Side-chain edits to a minibinder against an ERCC4 domain-containing protein

The target, from an ERCC4 domain-containing protein of the Pseudomonadaceae: MDTKEQITIYADTRETNTSILPRLQELGVRIQVGELEIGDYVLSDDQVVERKAAAEFVASIMNGTLFNQTGKLRLKFARTLILIEGDIYSTGHAIARDSIDGALAFLITLDGFSVLQMKSQQASADLIYRLAKSSQSPDAEPSFRRGKVTQGRSEALFCIEGVLGVGPSLAVRILDHFKSVSAFFTASAEDLQQVSGIGPKRAERIHAITSWQQSDLEAGLQHQSLFTDPAV

The starting minibinder, 88 residues long: SAAKRARQRAVSRLINEMADTLLREMERTGSPEVVREVREVITRLRRLAQNEGVPPDEVFNFFGRFIVAAILGDIAELRRVAAELDRR

Computed backbone of the complex, before any changes:
Amino acid sequence: MDTKEQITIYADTRETNTSILPRLQELGVRIQVGELEIGDYVLSDDQVVERKAAAEFVASIMNGTLFNQTGKLRLKFARTLILIEGDIYSTGHAIARDSIDGALAFLITLDGFSVLQMKSQQASADLIYRLAKSSQSPDAEPSFRRGKVTQGRSEALFCIEGVLGVGPSLAVRILDHFKSVSAFFTASAEDLQQVSGIGPKRAERIHAITSWQQSDLEAGLQHQSLFTDPAV
Amino acid sequence: SAAKRARQRAVSRLINEMADTLLREMERTGSPEVVREVREVITRLRRLAQNEGVPPDEVFNFFGRFIVAAILGDIAELRRVAAELDRR
Repeated sequence: MDTKEQITIYADTRETNTSILPRLQELGVRIQVGELEIGDYVLSDDQVVERKAAAEFVASIMNGTLFNQTGKLRLKFARTLILIEGDIYSTGHAIARDSIDGALAFLITLDGFSVLQMKSQQASADLIYRLAKSSQSPDAEPSFRRGKVTQGRSEALFCIEGVLGVGPSLAVRILDHFKSVSAFFTASAEDLQQVSGIGPKRAERIHAITSWQQSDLEAGLQHQSLFTDPAV
Repeated sequence: SAAKRARQRAVSRLINEMADTLLREMERTGSPEVVREVREVITRLRRLAQNEGVPPDEVFNFFGRFIVAAILGDIAELRRVAAELDRR
């Protein structure tokens, strides 16, 4: 059997009565069950899943526990996925739709939070598996954009990984090629393509970010009719 | 301790992020009176989060009450939270 390193997921004891754990075991996941301080499934050092029935989600808005929990999750994990099972607008709770929408807007706007509605526990399990597989891939490296940053090389990698489309593996190759953050940030699209994993399309995208100028925005606004429609 | 101070700084940073997020949404959609009360509570929450003597759970409990009041436009509750924060 050609298998990767076994995927491990930490699950809270309250999840043992779900069909999620048996489904994860069928997919080959090693499950560590225990009393988690916060969250229902821990997928990595920086990624957690919180599962809520729709009625539970709405109740937690009304009593404020959702927002307390949001703070605790964000303090401990860089990435949180809230999986909602059911229709949050049809729970029987006496809550205005605008209040539910306000809570969702707050959560979605926070960095590191995602909210998804799931059709079933099996769908939840399958998504949890794919997220864990992605974060625990042998080719995946820890992000330099999370947790404590120390001086020197890790600071340089932190900056390089901040560019959209640059992951941790590519950031290492970039730094090894250019030898400094400054050299990378001033590199032409042609020079960027000398790095393994940077093709013409990615090089153009990176260069557009690093060469962006405020004057380009001002020039673009002058060419648009949005603010100059009326002739004098 | 160094670990306690580092955790306190992380809590303070997170409170600032969440407060800024909420305030941006409220300024676009909320009434000026509600926004004024929200700003008053945010000031007090930032101070509470900087207090090493306050456990993170207490900070997040106040934040939870605050967010509910802000979303509902409940000025009376916003004022009650502010008064309770002043006593801490």

The site was largely helical. Target Phe67, Leu75, Phe106 and Leu110 offered a nonpolar surface, together with Gly71, while Asn68, Lys72 and Arg74 supplied polar partners. The binder met them with its first and third helices. All structures were modelled, and whether an edit strengthened, weakened or maintained binding was decided by computation, without measurement. Each step was made on the best design so far, called the template, and compared with it.

The first step combined Leu14→Tyr in helix 1 with Phe63→Leu in helix 3. Leu14 had rested against target Gly71, Arg74 and Leu75, and Phe63 against target Phe106. The variant scored below the template. The tyrosine hydrogen-bonded to target Thr70 but left Leu75, Leu63 found no lasting partner, and binder Met18 lost target Gly71. The lost packing may have outweighed the new bond, though neither edit could be blamed alone.

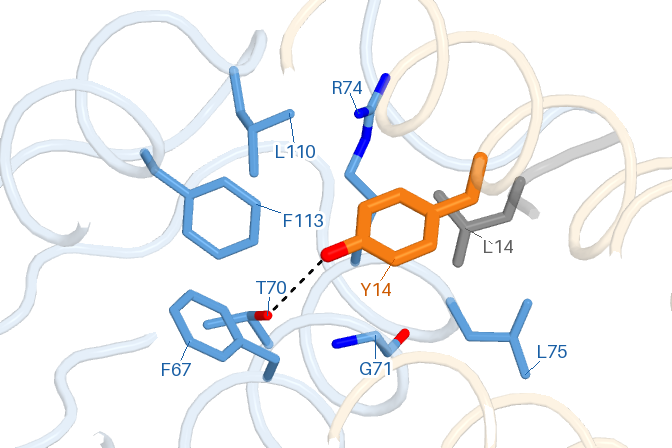
Leu14→Tyr, with the old side chain in gray, the new one in orange, and target residues including Thr70, Gly71, Arg74 and Leu75 in blue. Dashes in these pictures mark polar contacts in a single prediction; the description keeps to bonds found in a majority of the models.

Ile67→Pro replaced a helix 3 residue that touched target Phe67 and Phe106. The score was about the same, and the template stayed. Proline kept only Phe67, while the salt bridge from binder Asp57 to target Lys72 disappeared. Since proline also tends to strain helices, the contacts did not explain this tolerance.

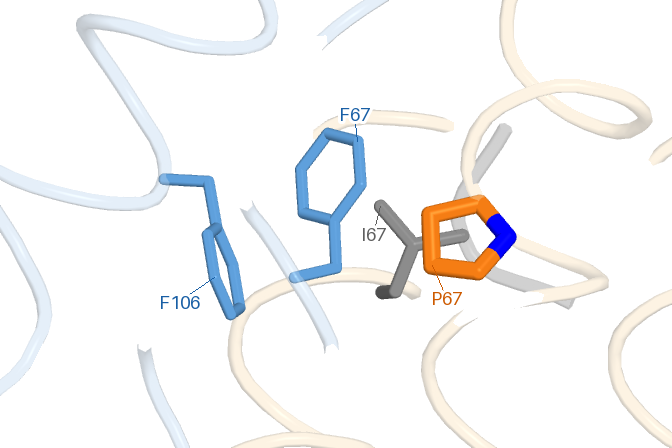
Ile67→Pro beside target Phe67 and Phe106.

Phe60→Thr, also in helix 3, exchanged a ring that lay across target Gly71, Lys72 and Leu75. The result was a poorer predicted binder, which could not be placed reliably on the target. Glycine leaves room on a helix surface for a broad side chain, and threonine was probably too short to fill it.

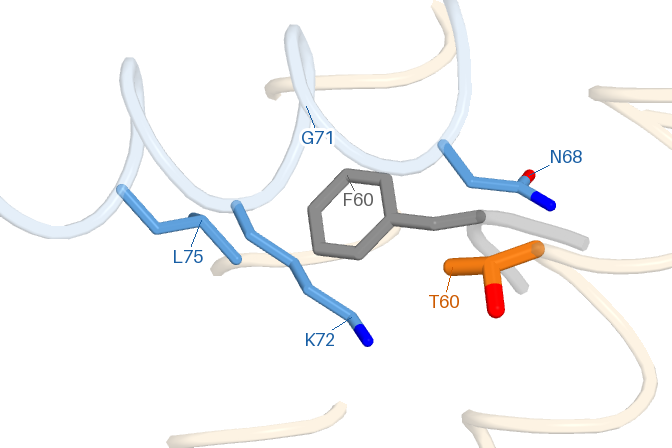
Phe60→Thr with target Asn68, Gly71, Lys72 and Leu75.

Ala10→Ile enlarged a helix 1 residue that only grazed target Leu75. This design was inferior by the score. Its binding mode was uncertain, so crowding by the branched side chain remained only a guess.

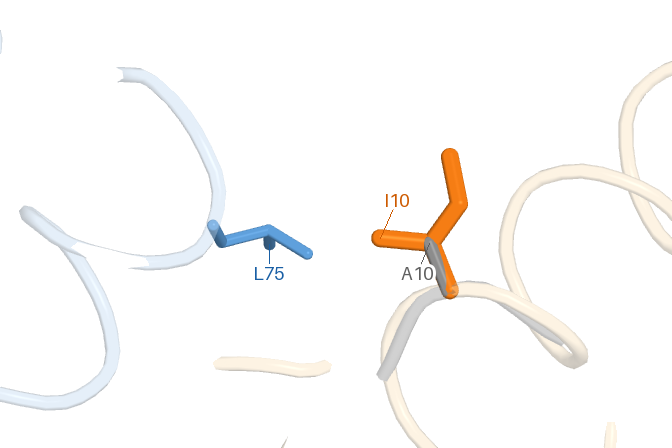
Ala10→Ile near target Leu75, with the variant laid onto the template's pose.

Glu17→Lys and Gly64→Met came together. In helix 1, Glu17 had formed a salt bridge with target Arg74 while sitting near the like-charged Asp111. In helix 3, binder Gly64 had brushed the target's Gly64, Phe67 and Asn68. The pair scored far below the template, and no dependable complex emerged. Lysine may have been repelled by Arg74, methionine may have lacked room, or both.

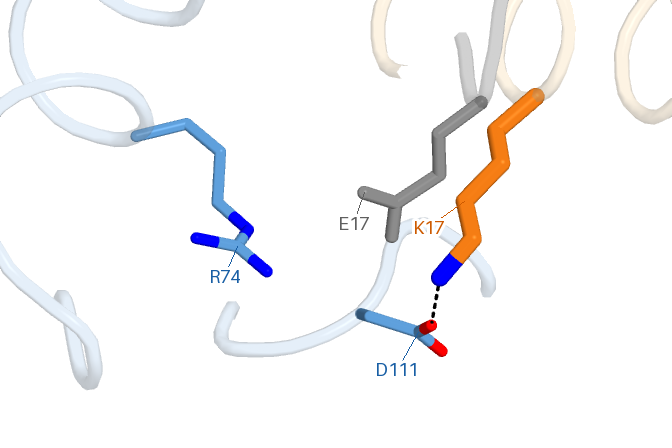
Glu17→Lys with target Arg74 and Asp111.

Glu25→Gln removed the charge from a helix 1 residue in faint contact with target Thr109. It gave a better predicted binder, which became the template. The glutamine settled against target Ala105 and Phe106, plausibly because a neutral amide gives up water more easily than a carboxylate beside a nonpolar surface.

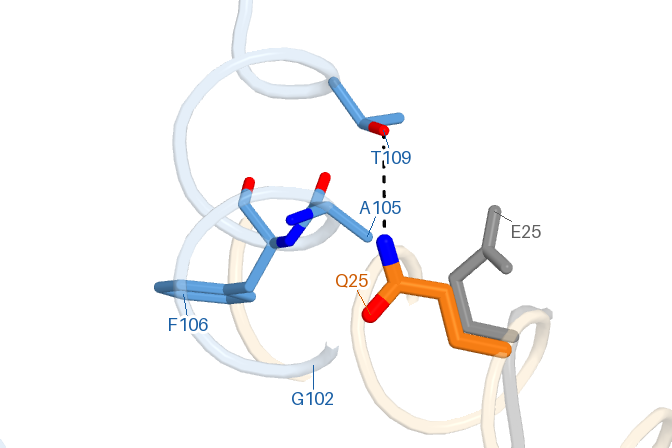
Glu25→Gln among target Gly102, Ala105, Phe106 and Thr109.

Gly64→Glu gave a side chain to the binder glycine that skimmed target Gly64, Phe67 and Asn68. It scored below the template. The glutamate pressed against target Gly64 and Asn68 and hydrogen-bonded to the backbone of Thr65, but binder Phe60 lost a contact it had by then with target Asn68. Both variants at position 64 were consistent with glycine allowing a close approach that longer side chains disturbed.

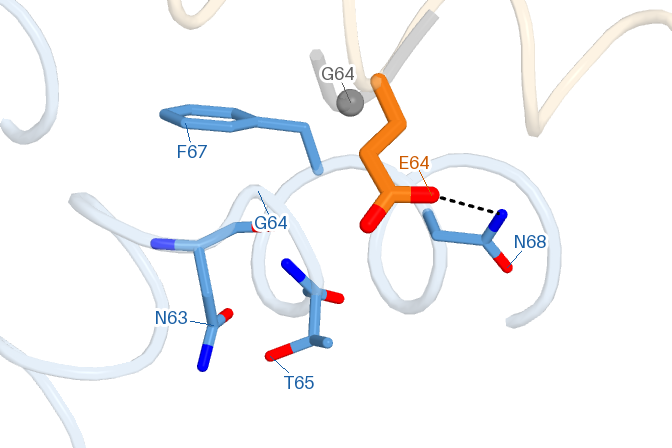
Binder Gly64→Glu facing target Gly64, Thr65, Phe67 and Asn68.

Phe60→Thr was then made on the template carrying Gln25, where the ring touched target Asn68, Gly71, Lys72 and Leu75. The variant was a far poorer predicted binder, again without a trustworthy placement. Losses in both backgrounds suggested that this ring anchored the interface.

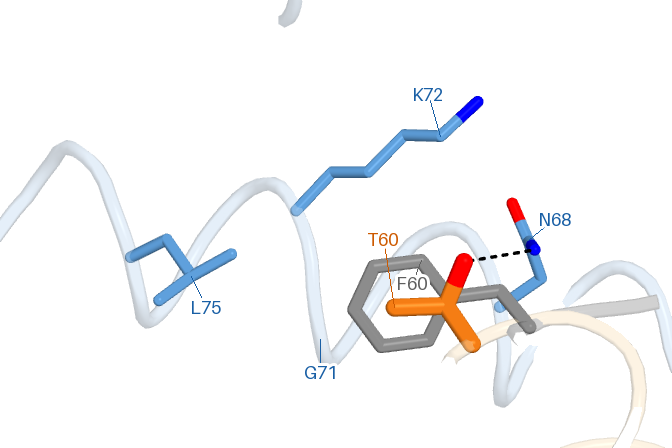
Phe60→Thr against target Asn68, Gly71, Lys72 and Leu75.

Leu22→Ile moved the branch point of a helix 1 side chain that leaned on target Phe106. Superior by the score, it was carried forward. Isoleucine kept that contact, and binder Ile71 additionally reached target Gly102. The new shape may have let the two binder helices seat more snugly.

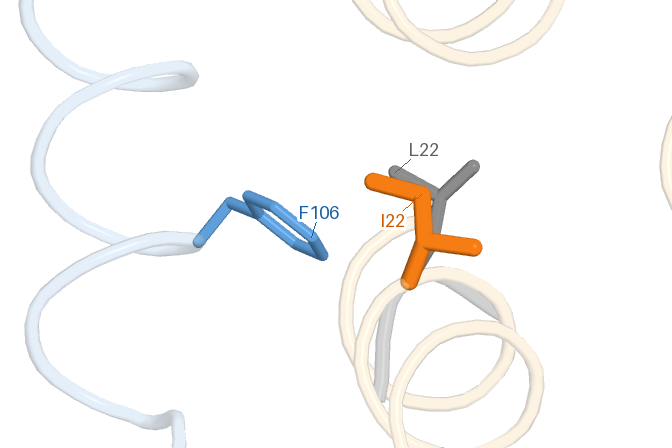
Leu22→Ile next to target Phe106.

The next step paired Leu14→Val with Thr21→Val, both in helix 1. Leu14 had contacted target Gly71, Arg74 and Leu75, and Thr21 target Phe106, Thr109 and Leu110. This variant scored above the template, and both edits were kept. The valines had the same partners as before, so the contacts gave no clear reason. A methyl in place of the hydroxyl may have suited the oily surroundings of position 21, or a smaller residue may have fitted position 14 better.

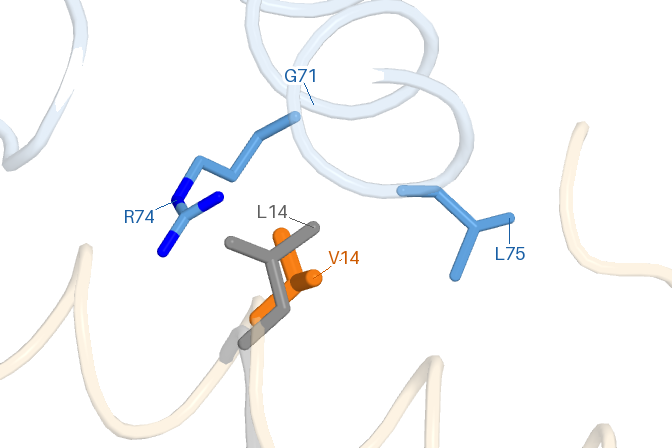
Leu14→Val with target Gly71, Arg74 and Leu75.

Arg13→Glu was tried with Ile67→Val. Arg13, in helix 1, had scarcely reached target Glu155, while Ile67 spanned target Phe67 and Phe106. Predicted binding hardly changed, and neither edit was retained. Glu13 grazed target Lys148, Val67 kept only Phe67, and binder Met18 gained target Thr70. As with proline, the reach from position 67 to target Phe106 seemed dispensable.

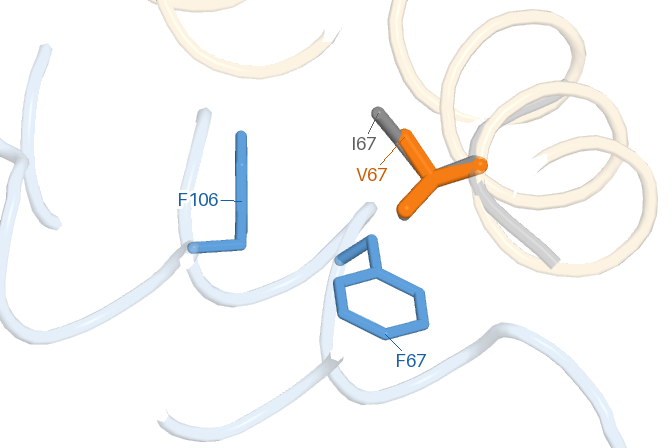
Ile67→Val beside target Phe67 and Phe106.

Met18→Tyr put a ring in helix 1 where methionine had nestled against target Gly71, Phe106 and Leu110. By the score, it was inferior. Tyrosine kept those partners and added target Arg74 and Thr70, with a hydrogen bond to the latter's backbone. Helix 1 also picked up target Val149 and Gln151, but binder Phe60 lost target Leu75. The rigid ring may have shifted the binder at a cost that the extra contacts did not repay.

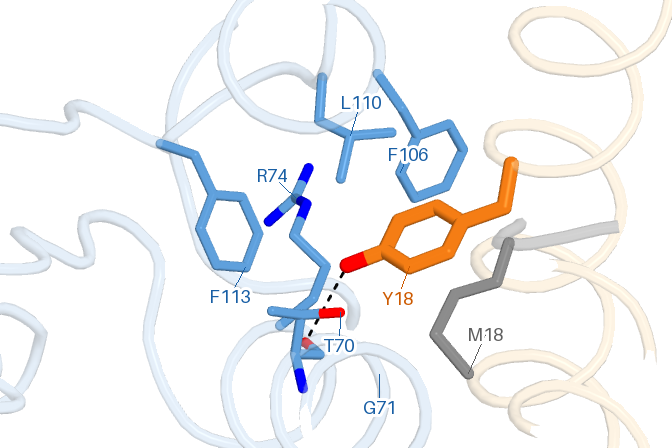
Met18→Tyr among target Thr70, Gly71, Arg74, Phe106 and Leu110.

Val68→Ser placed a small polar residue in helix 3, where valine had touched target Phe67. This was a better predicted binder and became the template. Serine kept Phe67 and hydrogen-bonded to the backbone of target Ile61 and Met62. Elsewhere, binder Met18 gained target Thr70 and binder Leu72 gained target Ile95, while binder Phe63 lost target Phe106. Backbone groups near a helix end often lack partners, and the hydroxyl probably supplied one.

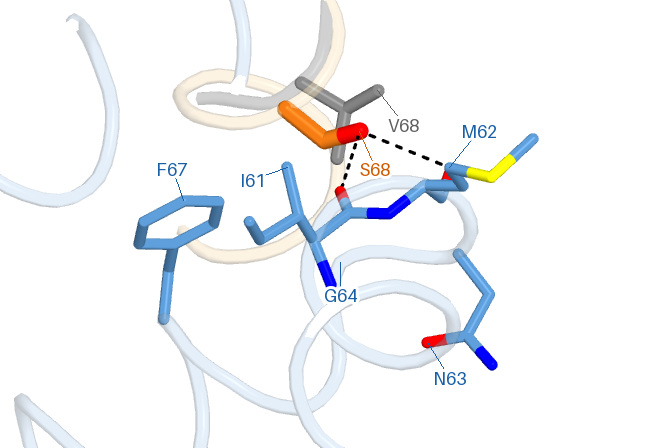
Val68→Ser with target Ile61, Met62 and Phe67.

Asn61→Asp added a charge to the helix 3 residue that hydrogen-bonded to target Asn68. The variant scored about level with the template and was set aside. Aspartate kept the bond, suggesting that either side chain could serve.

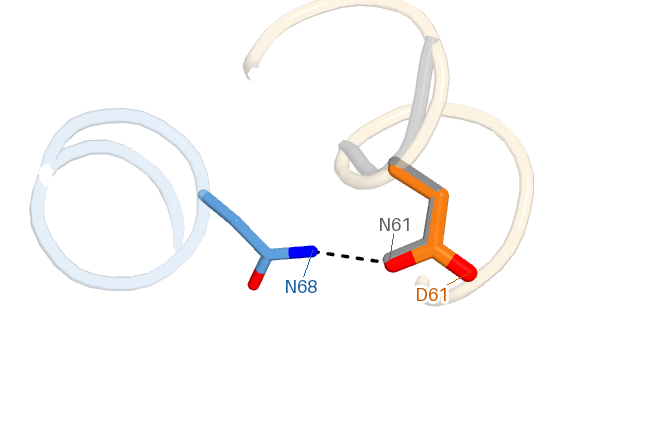
Asn61→Asp opposite target Asn68.

Phe63→Ile changed a binder residue that by now had no consistent contact with the target. The score barely moved, so phenylalanine stayed. Isoleucine just brushed target Phe67, and binder Glu17 gained contact with target Leu110 and a hydrogen bond to the backbone of target Asp111. Position 63 appeared to contribute little in this template.

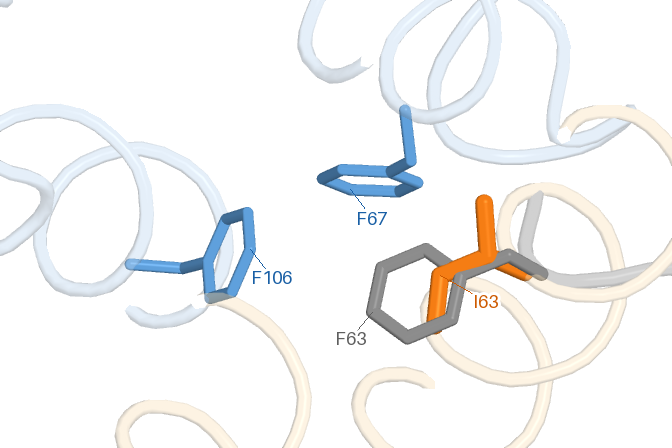
Phe63→Ile near target Phe67 and Phe106.

Ile71→Val shortened a helix 3 side chain lying against target Phe67, Ser99, Gly102 and Ala103. It was a comparable predicted binder and was not adopted. Valine lost Phe67 but kept the rest and made a backbone hydrogen bond to Ser99, perhaps an even trade.

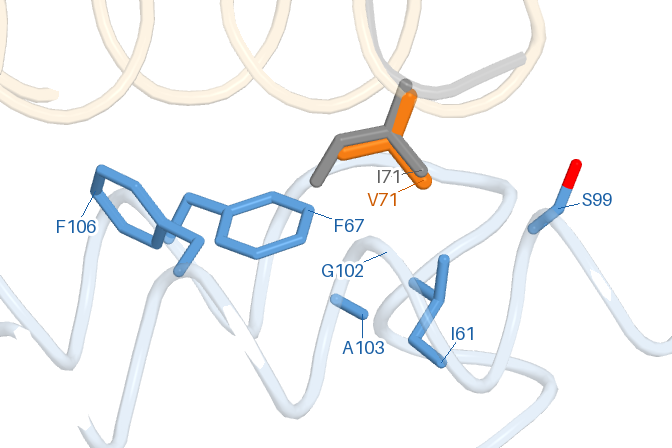
Ile71→Val among target Phe67, Ser99, Gly102 and Ala103.

Met18→Val was combined with Ser68→Arg. Met18 had touched target Thr70, Gly71, Phe106 and Leu110, while Ser68 had bonded to the backbone of target Ile61 and Met62 and touched Phe67. The pair scored below the template. Valine no longer reached Thr70 or Gly71. Arginine spread over target Met62, Gly64 and Phe67 but kept only the Met62 bond, and binder Leu72 lost target Ile95. Either edit could have been responsible.

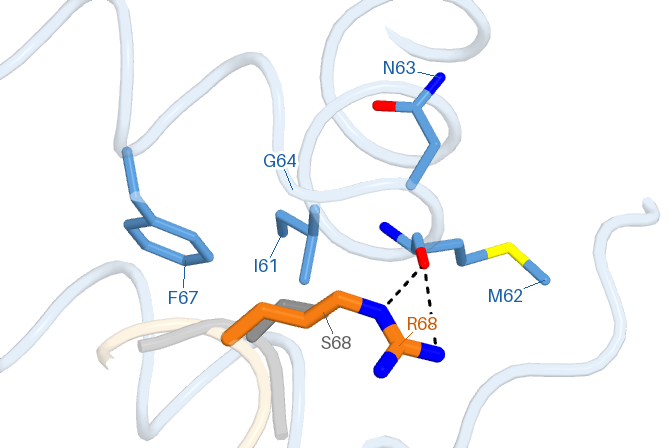
Ser68→Arg with target Ile61, Met62, Gly64 and Phe67.

The best design of the series carried Leu14→Val, Thr21→Val, Leu22→Ile, Glu25→Gln and Val68→Ser. It scored far above the start, and its interface was predicted with confidence.

Its sequence: SAAKRARQRAVSRVINEMADVILRQMERTGSPEVVREVREVITRLRRLAQNEGVPPDEVFNFFGRFISAAILGDIAELRRVAAELDRR

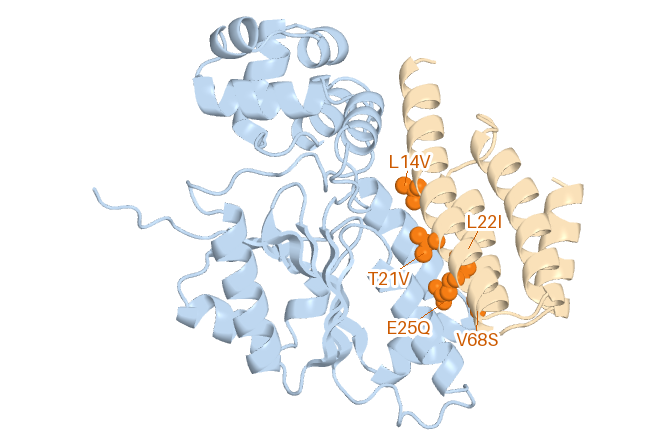
The whole final complex, with the target in pale blue, the binder in pale orange, and side chains that differ from the start as orange spheres.

Against this target, the predictions favored a closely fitted nonpolar core. Binder Phe60, with Val11 and Val14, covered the region around target Gly71 and Leu75. Flexible Met18, with Val21 and Ile22, gathered around target Phe106, while binder Ile67 and Ile71 met target Phe67 and tolerated smaller replacements.

Around that core, they favored neutral polar residues able to reach the target's backbone: Ser68 to target Ile61 and Met62, and Gln25, in the final model, to target Gly102 and Phe106. The best design also kept salt bridges from Glu17 to target Arg74 and from Asp57 to target Lys72, and a hydrogen bond from position 61 to target Asn68, for which asparagine or aspartate served.

The predictions disfavored threonine at binder position 60 and the added bulk of Ile10, Tyr18 or Glu64, even where contacts were gained. Tyr14, Lys17, Val18, Leu63, Met64 and Arg68 appeared only in poorer-scoring pairs, so the case against each was less certain.